# Side-chain replacements in a minibinder against antitermination protein Q

The target was antitermination protein Q from Pasteurellaceae: MSFKDVCIQWGYWATPRLGTEYPSLSVSIPVPPVMKSKRVVPIKDELAMEIDRCVCVMKKVTPELYDLFMATYAYRLPVYDLRNKYKVVTQRGILTRFGVSKAHYFNLMRVAETSLKLMLSQNQCIMLA

The starting minibinder was: MSELERLREKLRRDPGSATADEVIEIFGLAFGQELADDLRAAMDGAKSPREREDLADDLRRIAAYLAERRQ

Modelled complex:
Amino acid sequence: MSFKDVCIQWGYWATPRLGTEYPSLSVSIPVPPVMKSKRVVPIKDELAMEIDRCVCVMKKVTPELYDLFMATYAYRLPVYDLRNKYKVVTQRGILTRFGVSKAHYFNLMRVAETSLKLMLSQNQCIMLA
Amino acid sequence: MSELERLREKLRRDPGSATADEVIEIFGLAFGQELADDLRAAMDGAKSPREREDLADDLRRIAAYLAERRQ
Repeated sequence: MSFKDVCIQWGYWATPRLGTEYPSLSVSIPVPPVMKSKRVVPIKDELAMEIDRCVCVMKKVTPELYDLFMATYAYRLPVYDLRNKYKVVTQRGILTRFGVSKAHYFNLMRVAETSLKLMLSQNQCIMLA
Repeated sequence: MSELERLREKLRRDPGSATADEVIEIFGLAFGQELADDLRAAMDGAKSPREREDLADDLRRIAAYLAERRQ
């Protein structure tokens, strides 16, 4: 399981009933495909709670990163605006909502994810040492 | 004093005094060069000086937080 997969699973743990459990990528969200199929193994509650604590630290220390991390993993917003067949925006994406370029968003997310990895790793090292 | 301890003290005294390169070096010394290389790639990928400085400021704040916990 990749670290991004871990963050995705934390998002489901943190906001399991957001809307109909999937943020709208479009105007309507069908029943989640949990019965259909992807074998997704939830992270254990202890790991999820530790990640949540680190996300709370992110909110205090780097609120810009926290906002993007929450938008991405907890609220599961699309990166780009969604449009209907008439090219009318039906949902604003992360880039529009936060006024950031595509490249900057991905760089900020890389830093946010790295920060989370470090906080998780340091907590283990500090506790063991 | 090790280089890591020197850089941590610099961040404790004045977090804004650390350059982006110094902050990335702290991450490398504390957590390994592979991490430092990843962070440098993100910094080098910035499209403008403002975007680069935004990333550096976030890294400074993260590094200062981690340094304070290492008392």

All structures and binding outcomes described here were computed predictions, not measurements.

## p.Leu39Asn/p.Arg69Leu

The predicted verdict on p.Leu39Asn/p.Arg69Leu was greatly reduced binding relative to the starting design. Binder Leu39 had rested against target Thr114, and binder Arg69 had hydrogen-bonded to target Asn123. The mutant could not be placed reliably on the target, and neither replacement could be blamed alone. The starting design remained the running best.

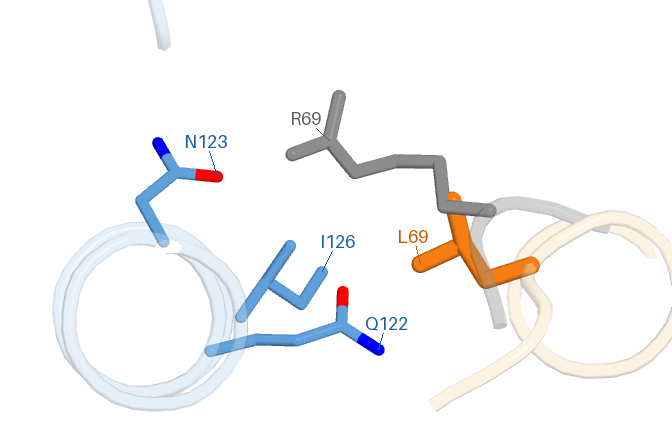
The p.Arg69Leu site, overlaid on the earlier pose, with the old side chain in gray, the new in orange and target Gln122, Asn123 and Ile126 in blue. Here and below, any dashes link polar atoms that lie close in one sampled model; the description keeps to bonds found in a majority of the models.

## p.Asp54Ala/p.Tyr65Lys

Put simply, p.Asp54Ala/p.Tyr65Lys was predicted to make the binder stick far less tightly. Binder Asp54 had only grazed target His104, whereas binder Tyr65 had covered target Val57 and Val61. No dependable complex emerged. A charged lysine plausibly suited those valines poorly, although its effect was not isolated.

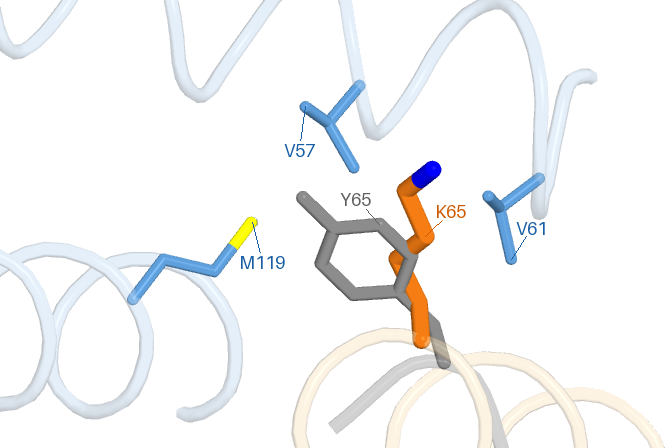
The p.Tyr65Lys site with target Val57, Val61 and Met119.

## p.Leu59Thr/p.Arg70Thr

For p.Leu59Thr/p.Arg70Thr, the computed consequence for complex formation was negligible, and the pair was not kept. Binder Leu59 had packed against target Val111, which the shorter threonine scarcely reached, while binder position 70 stayed in marginal contact with target Gln122. Close packing at position 59 thus seemed dispensable.

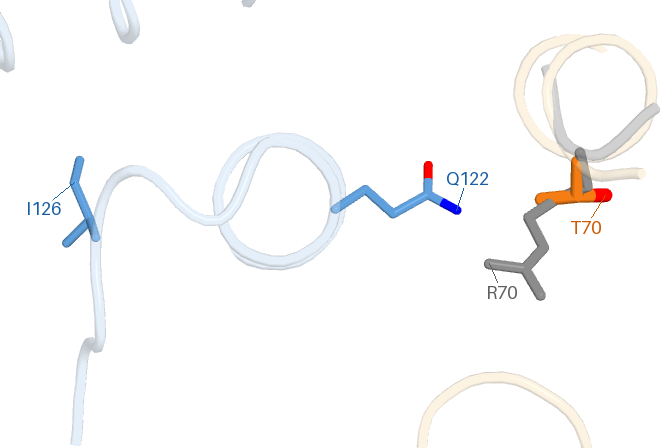
The p.Arg70Thr site with target Gln122 and Ile126.

## p.Arg70Met

In the model, p.Arg70Met appeared beneficial to binding, and this mutant became the running best. Arginine and methionine alike only brushed target Gln122 from the binder's C-terminal loop, so the contacts did not explain the gain.

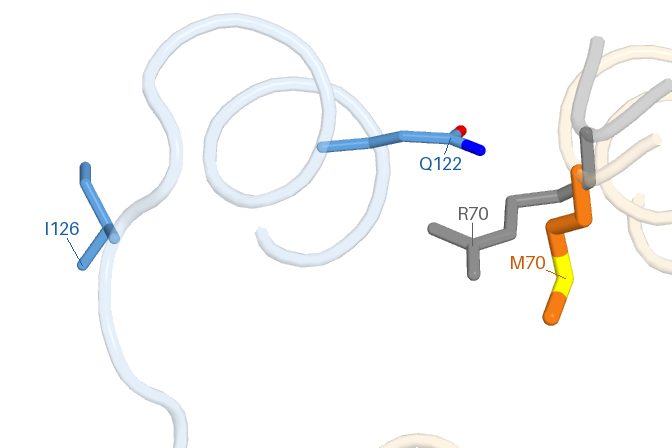
The p.Arg70Met site with target Gln122 and Ile126.

## p.Leu55Asn

Following p.Leu55Asn, predicted binding was sharply reduced. Leu55, on the binder's fourth helix, had nestled against His104, Asn107 and Leu108 of a target helix, and the mutant found no convincing binding position. Asparagine is close to leucine in size but polar, which suggested that this patch needed a hydrophobic partner.

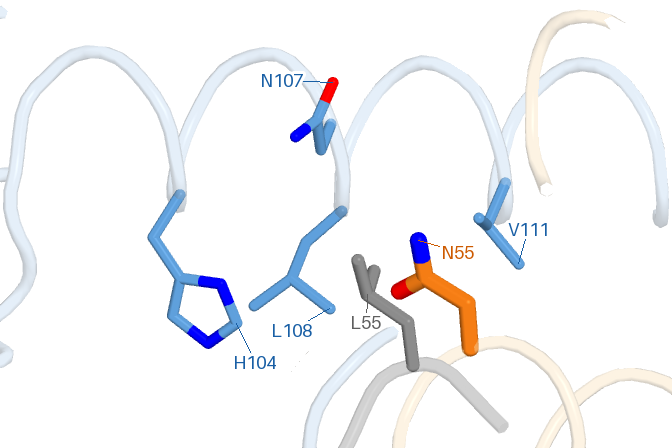
The p.Leu55Asn site with target His104, Asn107, Leu108 and Val111.

## p.Ile26Phe

According to the prediction, p.Ile26Phe made the binder much better at holding the target, and it joined p.Arg70Met in the running best. Neither side chain at this second-helix position touched the target consistently, and binder Leu39 even lost its packing against target Val111 and Thr114. The contacts therefore offered no explanation, although the larger ring may have improved packing within the binder.

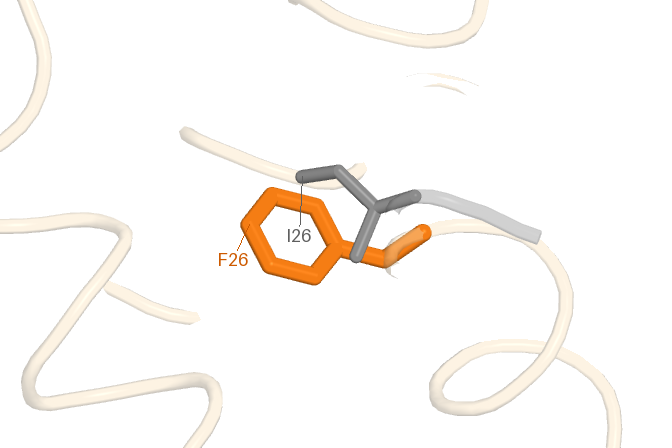
The p.Ile26Phe site, with no target residue near enough to be drawn.

## p.Ala42Val/p.Arg61Met

The computed verdict on p.Ala42Val/p.Arg61Met was much weaker binding. Binder Ala42 had lain against target Asn107 and Arg110, its backbone hydrogen-bonded to the former, and binder Arg61 had formed a salt bridge with target Glu64. The mutant gave no trustworthy complex. Branched valine may have crowded a close approach, and methionine could not preserve the charge pair, but their effects were not separated.

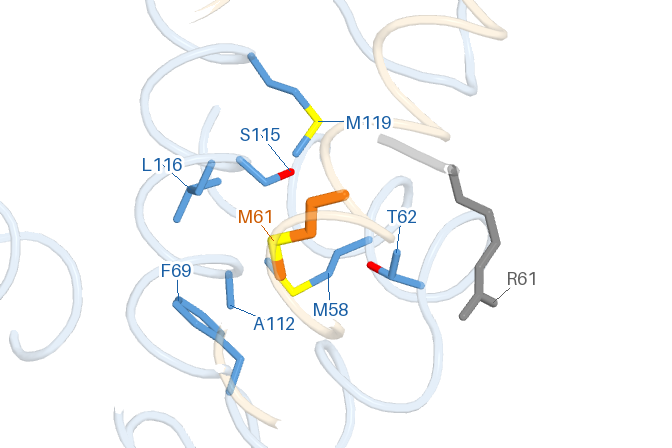
The p.Arg61Met site, overlaid on the earlier pose, with target Met58, Thr62, Phe69, Ala112, Ser115, Leu116 and Met119.

## p.Leu55Tyr/p.Asp58Ser

In short, p.Leu55Tyr/p.Asp58Ser made the modelled binder stick less tightly. Binder Tyr55 met target Asn107 and Val111, giving up the leucine's contacts with target His104 and Leu108. Binder Ser58 removed a negative charge near target Glu64, but of the aspartate's three target partners, Thr62, Glu64 and Leu65, it kept only the last.

Elsewhere, binder Glu51 gained a hydrogen bond to the backbone of target Ser101, and binder Leu35 parted from target Leu118. Lost packing probably outweighed any relief of repulsion.

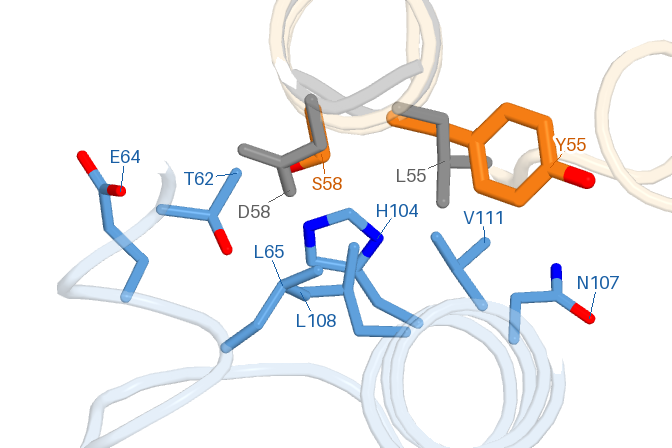
The p.Leu55Tyr/p.Asp58Ser sites with target Thr62, Glu64, Leu65, His104, Asn107, Leu108 and Val111.

## p.Arg69Lys

The replacement p.Arg69Lys made no appreciable difference to predicted complex formation and was not retained. In the running best, binder Arg69 no longer had a stable target partner, and the similarly charged lysine found none either.

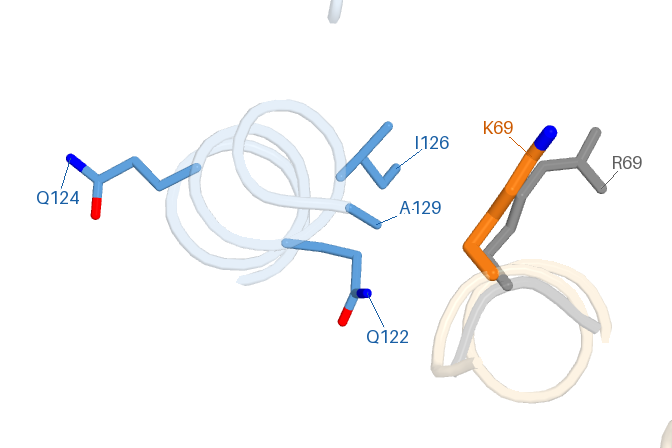
The p.Arg69Lys site with target Gln122, Gln124, Ile126 and Ala129.

## p.Leu55Tyr/p.Arg69His

The pair p.Leu55Tyr/p.Arg69His appeared highly detrimental to predicted binding. The mutant's placement was too uncertain to assign contacts. Since binder Arg69 had lacked a lasting contact, suspicion fell on exchanging binder Leu55 for a bulky ring against target His104, Asn107 and Leu108. Tyrosine was never tested alone there, however.

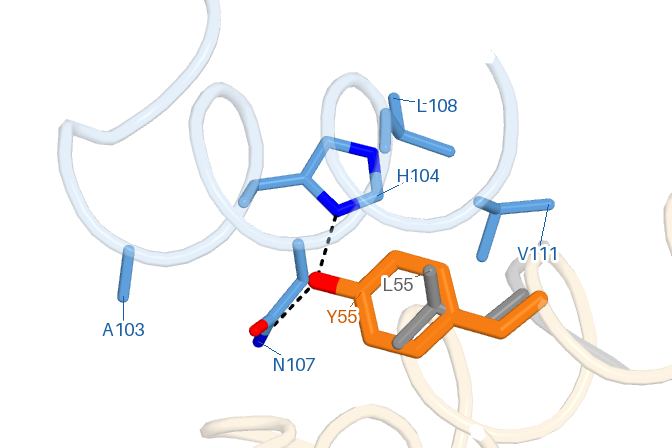
The p.Leu55Tyr site with target Ala103, His104, Asn107, Leu108 and Val111.

## p.Tyr65Leu

Following p.Tyr65Leu, computed binding was essentially unaltered, and the running best kept its tyrosine. Leucine preserved the contacts with target Val57 and Met119 but not Val61, while binder Leu66 gained a backbone hydrogen bond to target Gln122. This patch apparently accepted a nonpolar side chain with or without an aromatic ring.

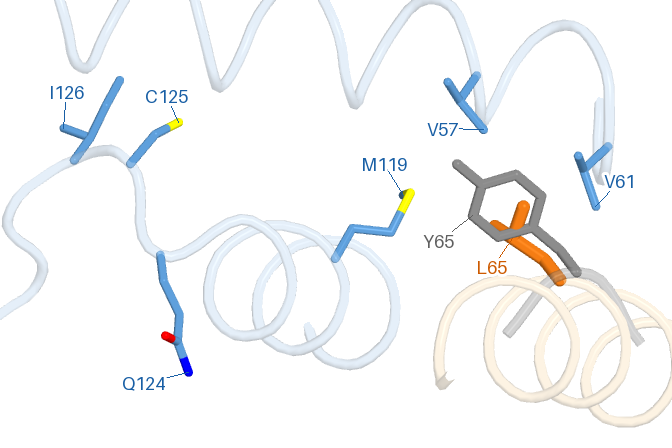
The p.Tyr65Leu site with target Val57, Val61, Met119, Gln124, Cys125 and Ile126.

## p.Glu51Asp

According to the prediction, p.Glu51Asp left the binder no better or worse at holding the target, and it was not adopted. The shorter aspartate still leaned on target His104 but lost the hydrogen bond to target Ser101, implying that this bond contributed little.

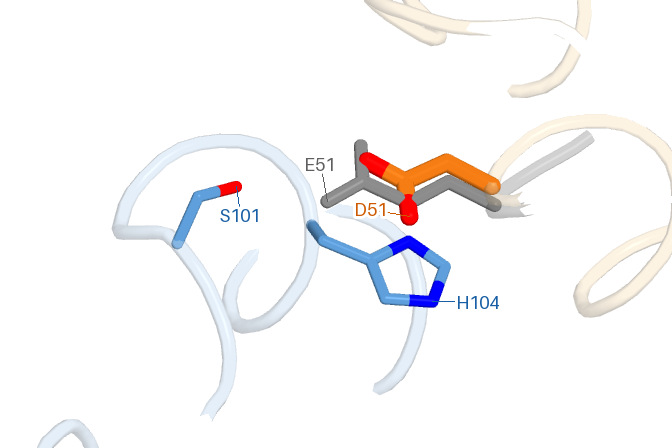
The p.Glu51Asp site with target Ser101 and His104.

## p.Ala46Val

The verdict on p.Ala46Val was reduced binding in the model. From a binder loop, valine pressed against target Asn107, which alanine had hardly reached. Binder Gly45 gained a backbone hydrogen bond to that asparagine, and binder Leu39 regained target Val111 and Thr114.

In exchange, binder Ala42 and Glu51 lost their hydrogen bonds to target Asn107 and Ser101, respectively, and binder Leu55 left target His104. The added bulk may have shifted the binder into a poorer overall fit.

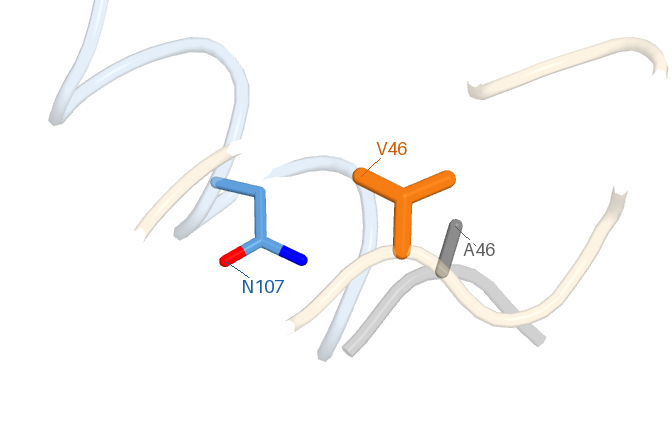
The p.Ala46Val site with target Asn107.

## p.Phe27Arg

Put simply, p.Phe27Arg was expected to make the binder stick less tightly. Phe27, on the binder's second helix, had packed against target Leu118. Arginine instead hydrogen-bonded to target Ser115, and binder Leu66 also lost contact with target Leu118. The polar bond seemed poor compensation for uncovering a hydrophobic side chain.

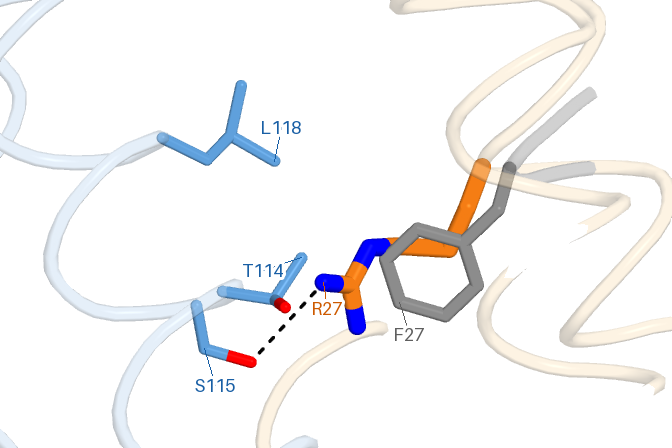
The p.Phe27Arg site with target Thr114, Ser115 and Leu118.

## p.Arg61Tyr

The predicted consequence of p.Arg61Tyr for complex formation was a large loss. Neutral tyrosine could not reproduce the salt bridge between binder Arg61 and target Glu64, and no reliable arrangement of the two chains was found. Consistent with the earlier methionine-containing mutant, this single replacement suggested that the positive charge mattered.

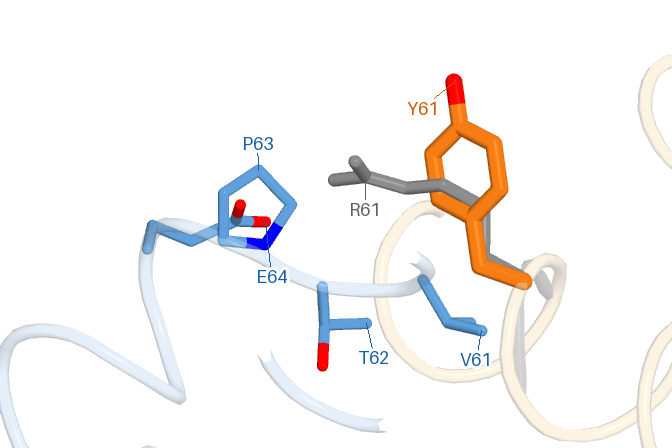
The p.Arg61Tyr site, overlaid on the earlier pose, with target Val61, Thr62, Pro63 and Glu64.

## p.Leu59Tyr

The replacement p.Leu59Tyr appeared severely detrimental to modelled binding. Tyrosine kept the leucine's contact with target Val111, and binder Arg61 gained a hydrogen bond to the backbone of target Val61. However, binder Ala42 lost both its packing and its backbone hydrogen bond with target Asn107, and binder Leu55 lost target His104. Since the smaller threonine had been tolerated, excess bulk was the likely cause.

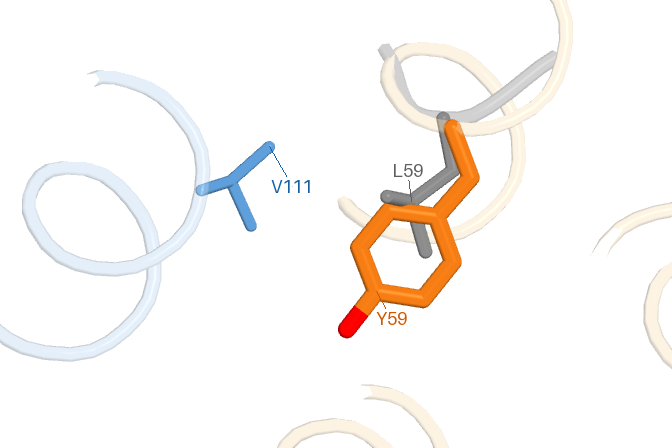
The p.Leu59Tyr site with target Val111.

## p.Phe27Val/p.Asp58Leu

Following p.Phe27Val/p.Asp58Leu, predicted binding was enhanced, and both replacements entered the running best. Binder Val27 maintained the contact with target Leu118. Binder Leu58 lay against target Thr62 and Leu65, as aspartate had, but brought no negative charge near target Glu64.

Target Lys117 gained packing from binder Leu35 and a salt bridge from binder Asp38, which also met target Thr114, while binder Ala42 lost its backbone hydrogen bond to target Asn107. Removing repulsion while preserving packing was a plausible explanation, but neither replacement could be credited alone.

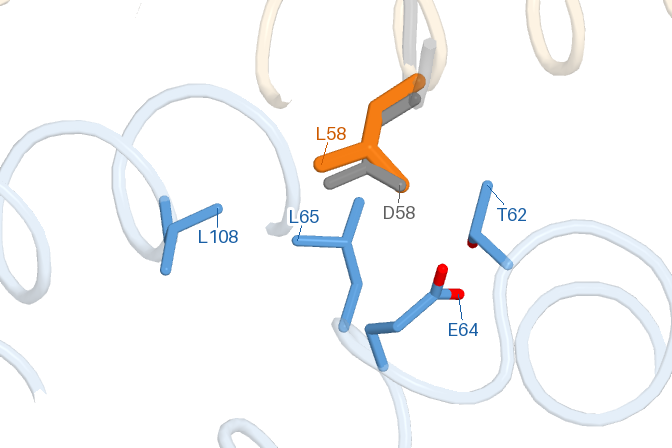
The p.Asp58Leu site with target Thr62, Glu64, Leu65 and Leu108.

## p.Val27Trp/p.Gly45His

According to the prediction, p.Val27Trp/p.Gly45His made the binder far worse at holding the target. Tryptophan still reached target Leu118, but histidine lost the glycine's backbone hydrogen bond to target Asn107 and made no persistent contact of its own. The newly acquired interactions of binder Leu35 and Asp38 also disappeared. Either enlargement could have displaced the binder's third helix.

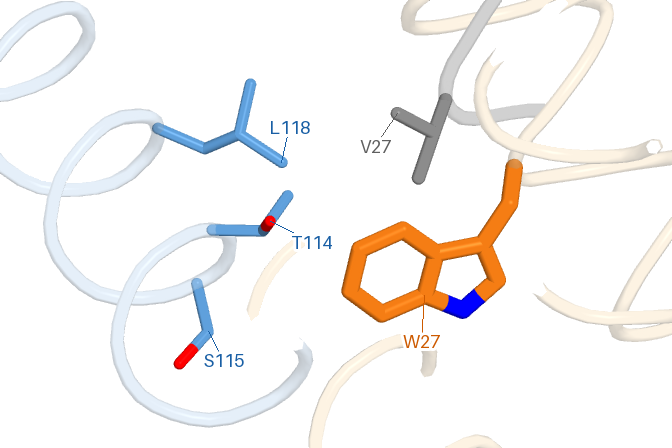
The p.Val27Trp site with target Thr114, Ser115 and Leu118.

## p.Ile62Asn/p.Arg69Tyr

The predicted verdict on p.Ile62Asn/p.Arg69Tyr was roughly unchanged binding, so the running best stood. Binder Ile62 had packed against target Thr62 and Ser115, whereas asparagine hydrogen-bonded to that serine, perhaps an even trade on a partly polar surface. Binder position 69 lost its faint contact with target Gln122, and binder Leu66 lost its backbone hydrogen bond to the same residue.

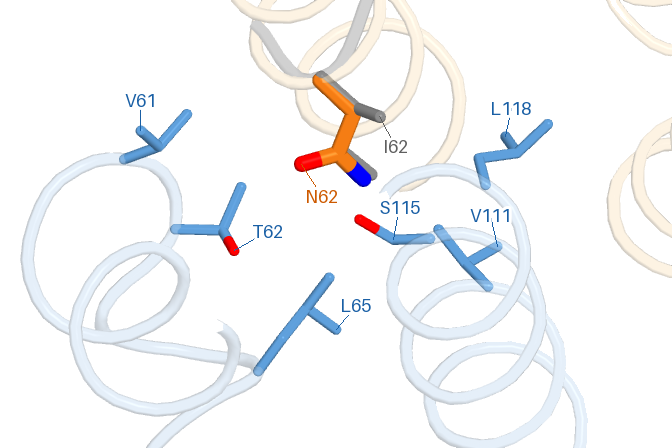
The p.Ile62Asn site with target Val61, Thr62, Leu65, Val111, Ser115 and Leu118.

## p.Ile26Phe/p.Phe27Val/p.Asp58Leu/p.Arg70Met

The best design overall carried these four replacements, gave a confidently modelled interface and was predicted to bind far better than the starting design. Its sequence was: MSELERLREKLRRDPGSATADEVIEFVGLAFGQELADDLRAAMDGAKSPREREDLADLLRRIAAYLAERMQ

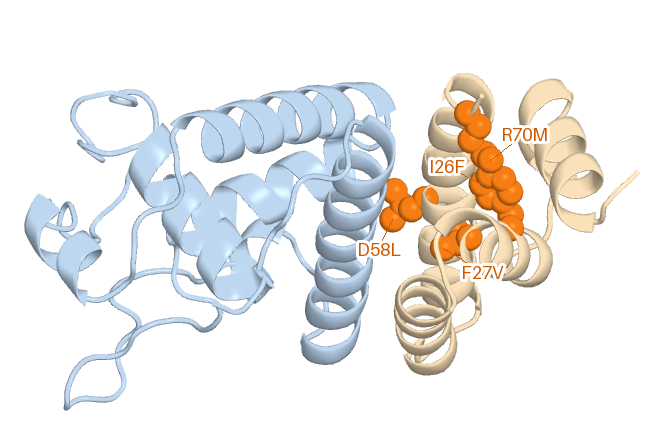
The whole final complex, with the target in pale blue, the binder in pale orange and the side chains that differ from the start as orange spheres.

The predictions favored a binder that laid nonpolar side chains along the target helix bearing His104 to Gln122. Binder Leu55 covered target His104, Asn107 and Leu108, and every mutant that replaced it fared worse. Binder Val27, Phe31, Leu35 and Leu66 surrounded target Leu118, while binder position 59 accepted leucine or threonine opposite target Val111. Near target Asn107, the small binder residues Ala42, Gly45 and Ala46 were preferred, though only the last was tested alone.

Around target Glu64, the models favored arginine at binder position 61 and, on the evidence of a double mutant, leucine over aspartate at 58. Binder Asp38 supplied the complementary charge for target Arg110 and Lys117, and tyrosine or leucine at binder position 65 covered target Val57 and Met119. Binder positions 51, 62 and 69 allowed some variation, whereas Phe26 and Met70 helped without appreciable target contact.

The predictions argued against a polar or bulky residue at binder position 55, a large ring at 59, a positive charge at 27 and probably at 65, loss of the arginine at 61, and added bulk beside target Asn107.